The target is the HigA2-like helix-turn-helix domain-containing protein from Commensalibacter intestini.

Target sequence: MRWECNENVSMITSLDIKKNTQGMLNELLQFYKQQGYIQREAQCLISKAVGISKHALSSLCVGKSKKIDAHVYLNIHQYHQEVMGNT

Starting nanobody, numbered sequentially along the chain: QVQLVESGGGLVQAGGSLKVSCAASGRTFSTAFLAWFRQAPGKEREFVSGIDWDDSTYYADSVKGRFTISRDNTKNTVSLQMDSLKPEDTAVYYCAANLGLREGYRRPESYKYWGQGTQVTVSS

Co-folded model of the target and the binder:
Amino acid sequence: MRWECNENVSMITSLDIKKNTQGMLNELLQFYKQQGYIQREAQCLISKAVGISKHALSSLCVGKSKKIDAHVYLNIHQYHQEVMGNT
Amino acid sequence: QVQLVESGGGLVQAGGSLKVSCAASGRTFSTAFLAWFRQAPGKEREFVSGIDWDDSTYYADSVKGRFTISRDNTKNTVSLQMDSLKPEDTAVYYCAANLGLREGYRRPESYKYWGQGTQVTVSS
């Protein structure tokens, strides 16, 4: 029988969320650095905006976080759209 | 999306004081660069004051020492206390915001979000 069960779909979705989160946060860091903020300032600003610690931000940026709460993902996604969107 | 709504404008005599406030909607208020601009009839919109996410404050030379910008992150408001008002301060005052704006904060073109404005009139 097929082993493409809910667990496999869940893992694929979880990996996509991690990759998307990492990408969005790194794009935000580059955006603020281009606006004249140094790395530390950009990290502080982004972590405050999405409601996570600087440590959590750093871990998410390098893909080392174990789990990403839906609330955290949603905040990051919405913030990324606001900053990187055309209006 | 960010919406900005100004209030507190009115008529005041020269030498008087007035406080204008801007209520912001949206979850990005506490990390935005917030500013006040003003526009008198027949003139271009000019920078008055700004405040960054870390509470660093900026002022146009013409208002330094008379105007004070502040922000309240619990109420999502930015305020401009205007003291020692002069007739040349008469203008529509606009609240403006952008997400990250360390350079170019004096230029209106740098701001993505704007309020509708509030009239401040200073009589002789």
């Amino acid at each position: 029988m097929r082993w493409e069960c809910n667990e496999n779909v869940s893992m694929i979705t979880s990996l996509d969320i991690k990759k998307n989160t990492q990408g969005m946060l790194n794009e935000l860091l580059q955006f603020y650095k281009q606006q004249g903020y140094i790395q530390r300032e950009a990290q502080c600003l982004i972590s405050k905006a999405v409601g996570i610690s600087k440590h959590a931000l750093s871990s998410l940026c390098v893909g080392k976080s174990k789990k990403i709460d839906a609330h955290v993902y949603l905040n990051i996604h919405q913030y990324h759209q606001e900053v990187m969107g055309n209006t | 999306q960010v919406q900005l709504v100004e209030s507190g404008g009115g008529l005041v005599q020269a030498g008087g004081s007035l406080k204008v406030s801007c209520a912001a909607s949206g979850r990005t208020f506490s990390t935005a660069f917030l500013a006040w601009f003003r526009q008198a009839p027949g003139k271009e919109r000019e920078f008055v004051s700004g405040i960054d996410w870390d509470d660093s404050t900026y002022y146009a030379d013409s208002v330094k020492g008379r105007f004070t910008i502040s922000r309240d992150n619990t109420k999502n408001t930015v305020s401009l206390q205007m003291d020692s008002l002069k007739p040349e301060d008469t203008a529509v005052y606009y609240c403006a915001a952008n997400l990250g704006l360390r350079e170019g904060y004096r230029r209106p073109e740098s701001y993505k979000y704007w309020g509708q404005g509030t009239q401040v009139t200073v009589s002789s």

All structures and binding effects described here were predicted by computation, not measured experimentally.

Round 1 made the mutation L99->Y in the binder's CDR3, where leucine lay against target E82 and V83. It was predicted to be highly advantageous and became the parent. Tyrosine kept those contacts and added target Y79, while binder K112 gained contact with target T87. The larger aromatic side chain probably covered this helical surface more fully.

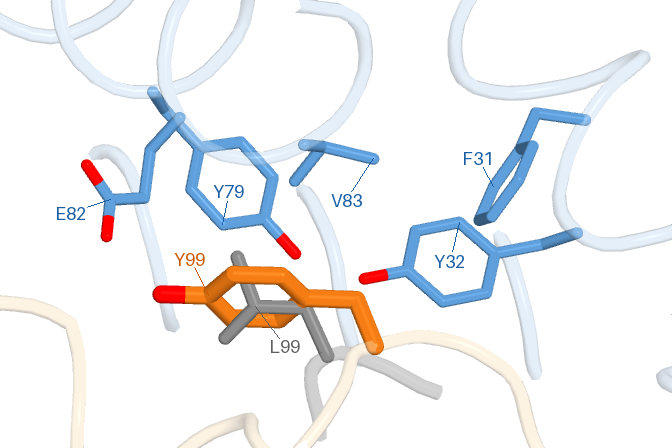
Binder L99->Y near target Y79, E82 and V83, with the old side chain gray, the new one orange and target residues blue. Dashes in these pictures mark polar contacts in a single prediction; the text counts only contacts that most of the models share.

Round 2 combined D52->E in CDR2 with Y99->I. Binder D52 hydrogen-bonded to and rested against target Y37, and Y99 covered target Y79, E82 and V83. A much weaker binder was expected, so the parent stayed. E52 kept the hydrogen bond but not the packing, I99 missed Y79, and binder K112 lost its hydrogen bonds to the target backbone. Either mutation could have been responsible.

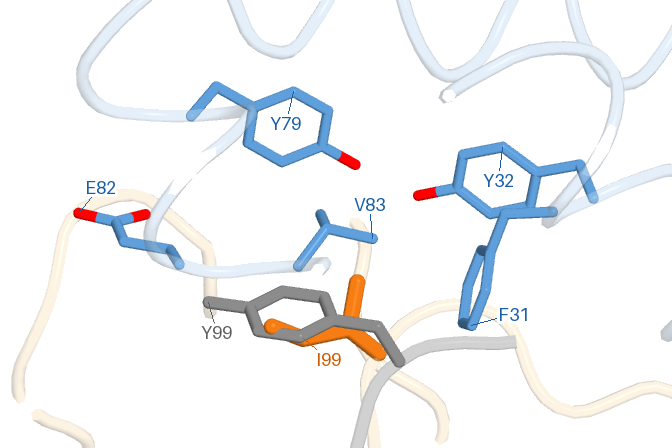
Binder Y99->I near target Y79, E82 and V83.

In round 3, Y99->P replaced the same tyrosine on target Y79, E82 and V83. This was predicted to be deleterious and was dropped. Proline kept only V83 of those partners, and its new backbone hydrogen bond to target Y32 apparently could not make up for the lost aromatic surface.

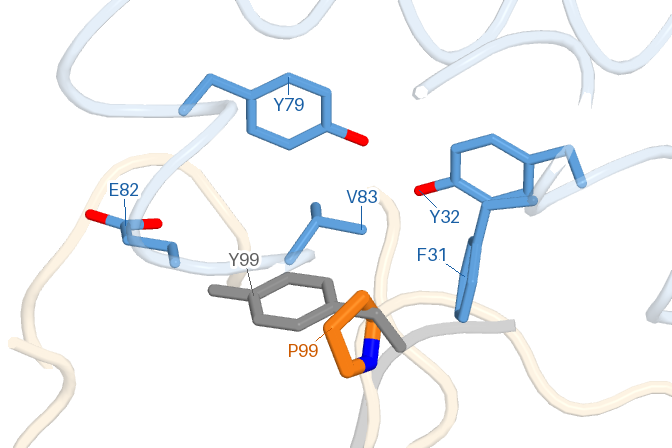
Binder Y99->P near target Y32, Y79, E82 and V83.

Round 4 tested R102->V in CDR3. The arginine formed a salt bridge with target E41 and engaged target Y37 through packing and a backbone hydrogen bond. The mutation was predicted to be severely damaging and was rejected. No reliable bound arrangement emerged, plausibly because valine lacks arginine's reach and charge.

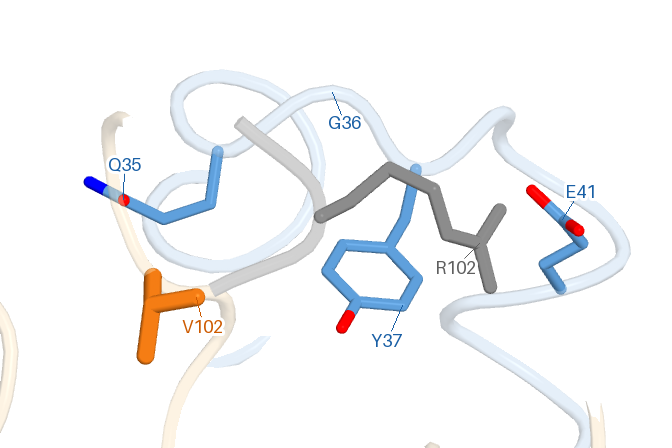
Binder R102->V, laid onto the parent's pose, near target Y37 and E41.

Round 5 paired Y99->R with G100->L. Binder Y99 lay on target Y79, E82 and V83, while G100 only grazed target F31, Y32, Q35 and Y37. Binding was expected to be far weaker, and the parent was retained. The variant could not be placed with confidence. Leucine may have crowded the space around glycine, though the loss of tyrosine could also have mattered.

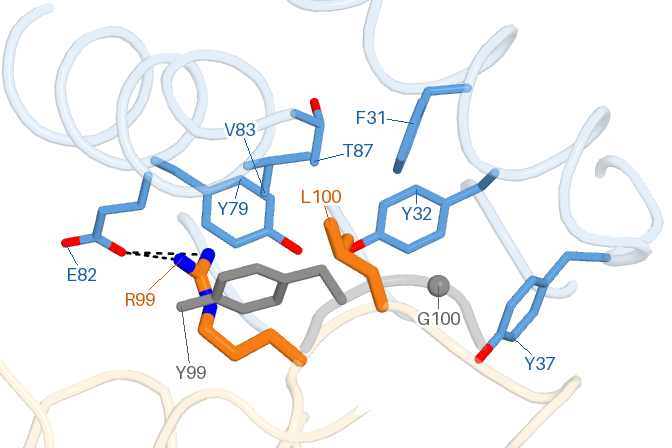
Binder Y99->R and G100->L near target F31, Y32, Y37, Y79, E82 and V83.

In round 6, K112->Q replaced a CDR3 lysine that hydrogen-bonded to the backbone of target E82 and G85 and touched target T87. The prediction was strongly deleterious, leaving the parent unchanged. The binding geometry became uncertain. Lysine's positive charge probably suited the exposed carbonyls at the end of this target helix better than a shorter, neutral amide.

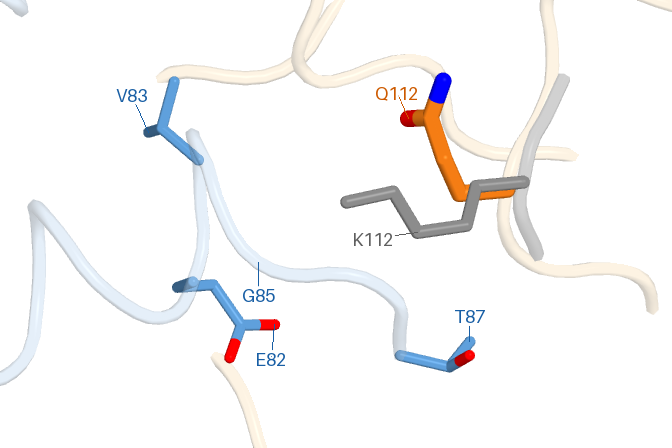
Binder K112->Q, laid onto the parent's pose, near target E82, G85 and T87.

Round 7 introduced T31->V in CDR1, where threonine touched target L45 and A49. Predicted to be beneficial, it was carried forward. Valine retained these contacts and also met target K48 and Y79. Exchanging a hydroxyl for a methyl likely suited this largely nonpolar patch without adding bulk.

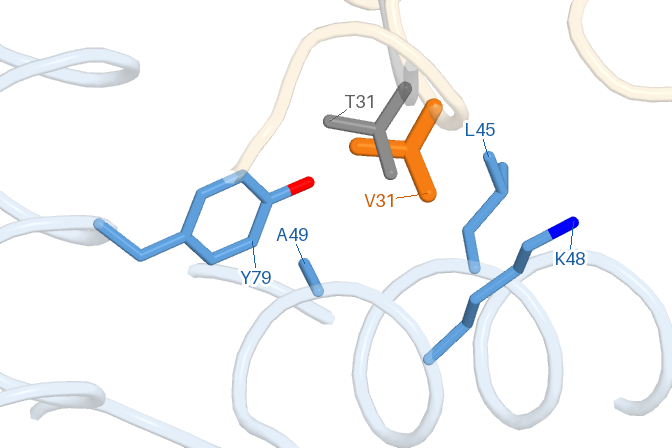
Binder T31->V near target L45, K48, A49 and Y79.

Round 8 combined D54->F in CDR2 with Y113->N in CDR3. Binder D54 sat near the similarly charged target E41, and Y113 brushed target E82. The pair was predicted to be very damaging and was discarded. With no dependable model of the complex, neither mutation could be singled out, but removing an apparent charge repulsion was not enough to help.

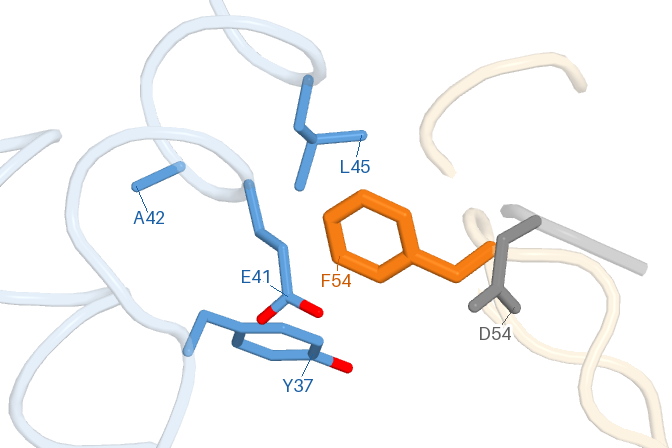
Binder D54->F near target Y37, E41 and L45.

Round 9 made E103->L and S110->N, both in CDR3. Binder E103 made marginal contact with target Q35, and S110 had no consistent target partner. The variant was expected to be a stronger binder and became the parent. L103 settled against target Q35 and G36, while N110 still made no lasting contact. The added packing was a plausible cause, although neither mutation was tested alone.

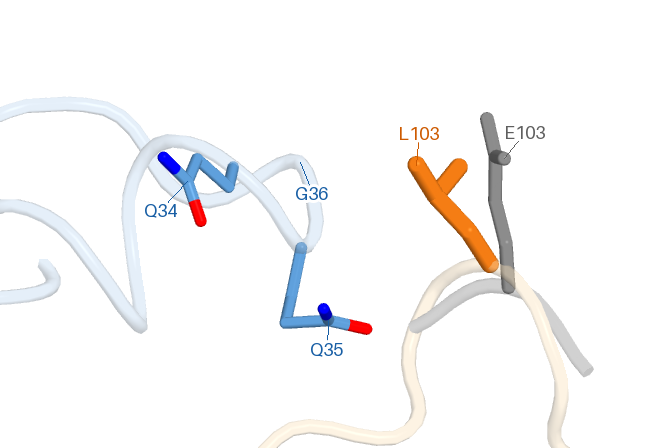
Binder E103->L near target Q34, Q35 and G36.

In round 10, R102->G removed the side chain that paired with target E41 and lay against target Y37. This was predicted to be highly deleterious and was not kept. As with valine, no convincing complex was found. The short, uncharged replacements together suggested that arginine anchored the loop through its side chain as well as its backbone.

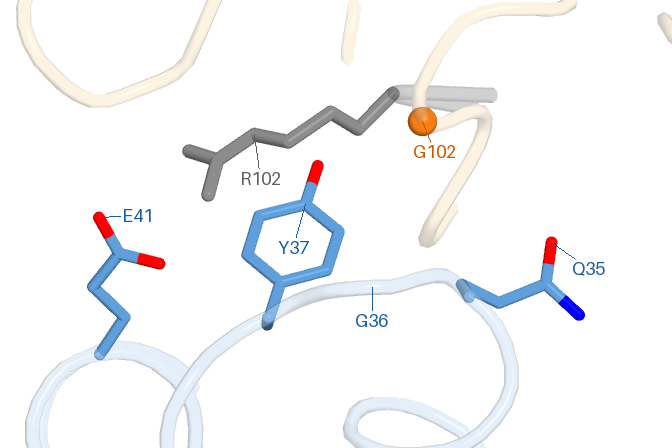
Binder R102->G near target G36, Y37 and E41.

Round 11 brought S30->D and A32->L into CDR1. Binder S30 skimmed target K48, and A32 had no regular contact with the target. Together they were predicted to be advantageous, and both entered the parent. Neither gained contacts, and binder R27 stopped touching target Q78, so the contacts did not explain the gain. Attraction between D30 and K48, or better loop support from L32, remained conjecture.

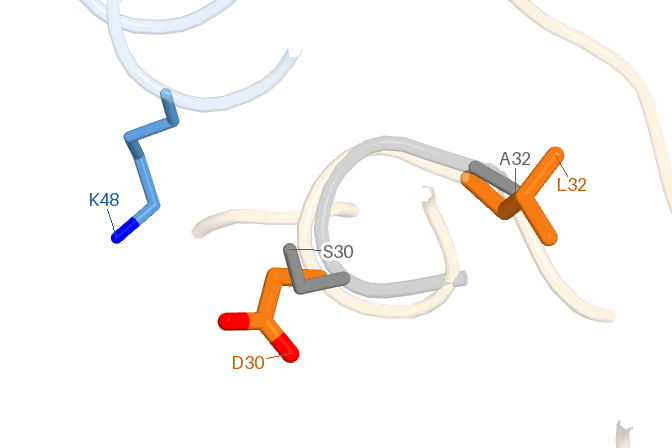
Binder S30->D and A32->L, with target K48.

Round 12 tested G100->S with Y113->F. Binder G100 lightly touched target F31, Y32, Q35 and Y37, and Y113 grazed target E82. The variant was expected to be a far weaker binder and was set aside. S100 pressed against target Y32, Y37 and L45, F113 had no stable contact, and binder V31 lost target K48. Even serine may have been too large here, but the mutation at 113 confounded that reading.

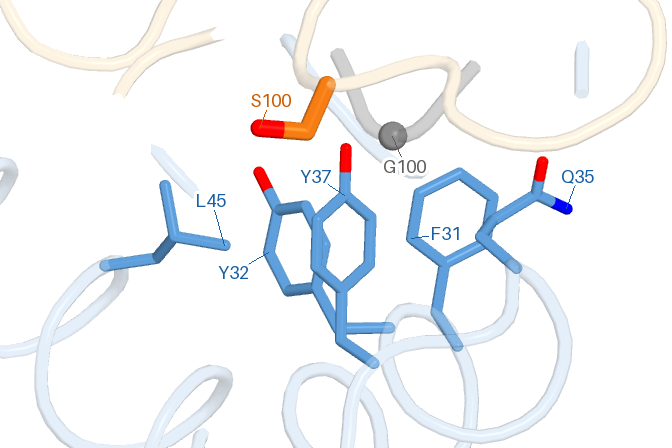
Binder G100->S near target F31, Y32, Q35, Y37 and L45.

In round 13, D54->Y alone replaced the aspartate beside target E41. It was predicted to be strongly damaging, so the parent stood. Tyrosine lay against E41, and new contacts appeared in CDR1 and CDR3. However, binder D52 lost its hydrogen bond and packing with target Y37, and binder W53 lost E41. A bulky ring probably displaced its CDR2 neighbours, which would also fit the phenylalanine result.

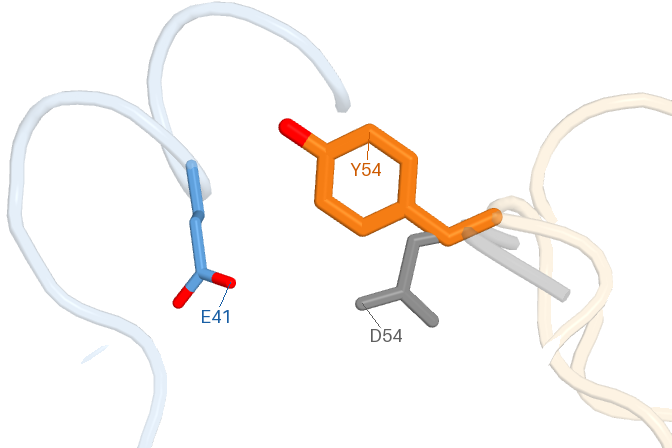
Binder D54->Y beside target E41.

Round 14 combined Y99->R with L103->D. In this parent, Y99 covered target Y79, E82 and V83 and also hydrogen-bonded to E82, while L103 rested on target Q35 and G36. Weaker binding was expected, and neither mutation was adopted. R99 kept the packing and formed a salt bridge with E82, but binder K112 lost its hydrogen bond to that residue's backbone. D103 exchanged its packing for a backbone hydrogen bond with Q35. The new polar contacts apparently did not repay these losses.

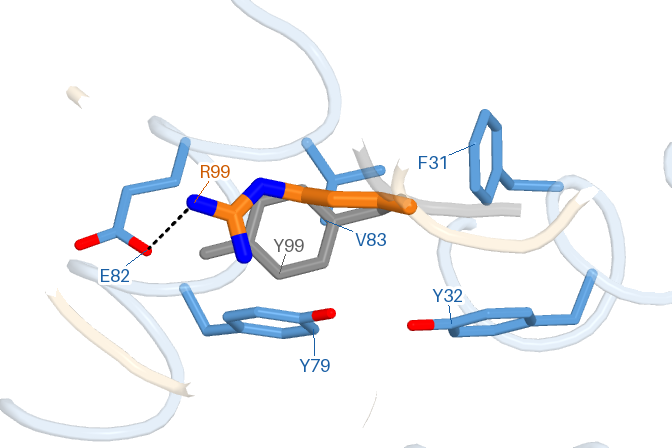
Binder Y99->R near target Y79, E82 and V83.

Round 15 made Y99->D and G100->D, replacing the tyrosine on target Y79, E82 and V83 and the glycine skirting target F31, Y32, Q35 and Y37. The prediction was severely deleterious, and the parent was kept. No trustworthy placement resulted. Repulsion between D99 and E82, or crowding at 100, could have contributed.

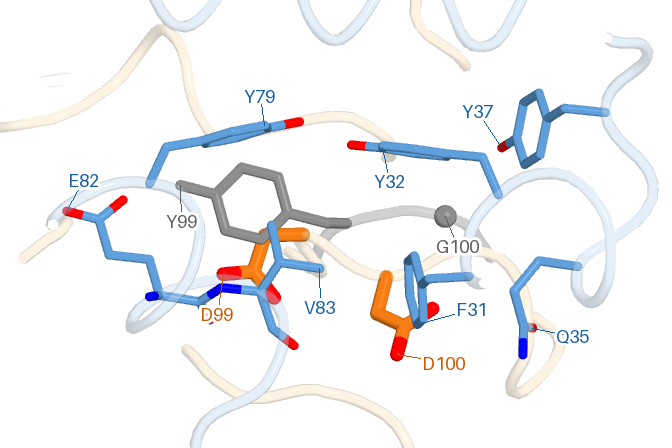
Binder Y99->D and G100->D, laid onto the parent's pose, near target F31, Y32, Y37, Y79 and E82.

Round 16 tested G100->D alone, at the glycine lying loosely against target F31, Y32, Q35 and Y37. It was predicted to be highly damaging and was rejected. Aspartate touched F31 and Q35, but binder L101 and R102 lost their backbone hydrogen bonds to Y37, and binder L103 lost target G36. Consistent with the leucine and serine variants, a side chain here probably disturbed the loop's close fit.

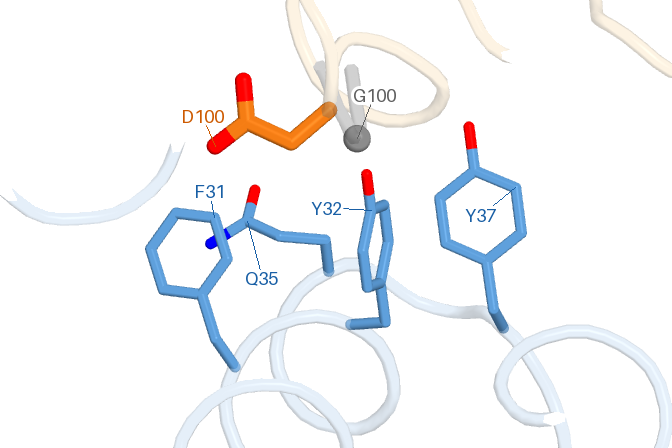
Binder G100->D near target F31, Y32, Q35 and Y37.

The best design was the round 11 parent, carrying S30->D, T31->V, A32->L, L99->Y, E103->L and S110->N. It had a confidently modelled interface and was expected to be a much stronger binder than the starting nanobody.

Final sequence: QVQLVESGGGLVQAGGSLKVSCAASGRTFDVLFLAWFRQAPGKEREFVSGIDWDDSTYYADSVKGRFTISRDNTKNTVSLQMDSLKPEDTAVYYCAANYGLRLGYRRPENYKYWGQGTQVTVSS

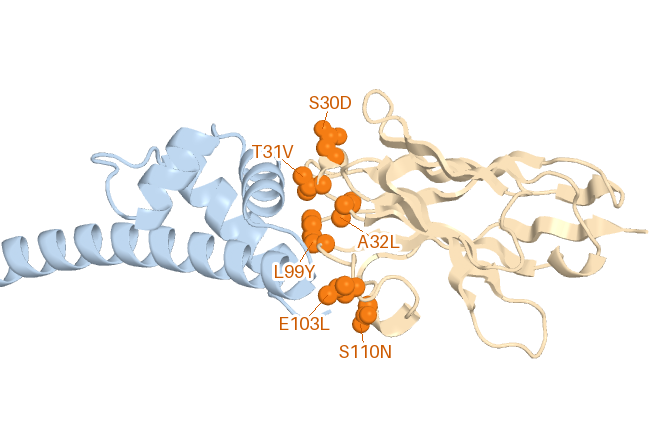
The whole final complex, with the target pale blue, the binder pale orange and side chains that differ from the start shown as orange spheres.

Overall, the predictions favored a binder with tyrosine at 99 across target Y79, E82 and V83, and a small hydrophobic residue at 31 against target L45, K48 and A49. They favored long, positive side chains at 102, for target E41 and Y37, and at 112, for the backbone of target E82 and G85. Glycine at 100 appeared to let the backbone of binder L101 and R102 hydrogen-bond to target Y37. In CDR2, D52 also engaged Y37, while W53, which was never varied, covered target E41, C44 and L45. Leucine at 103 against target Q35 and G36 was favored more tentatively, since it arrived in a pair, as did D30, L32 and N110.

The predictions argued against smaller residues at 99, any of the tested side chains at 100, neutral replacements at 102 or 112, and aromatics at 54, despite the aspartate's closeness to target E41. New contacts were generally a poor trade when they cost the hydrogen bonds to target Y37 or to the backbone around target E82.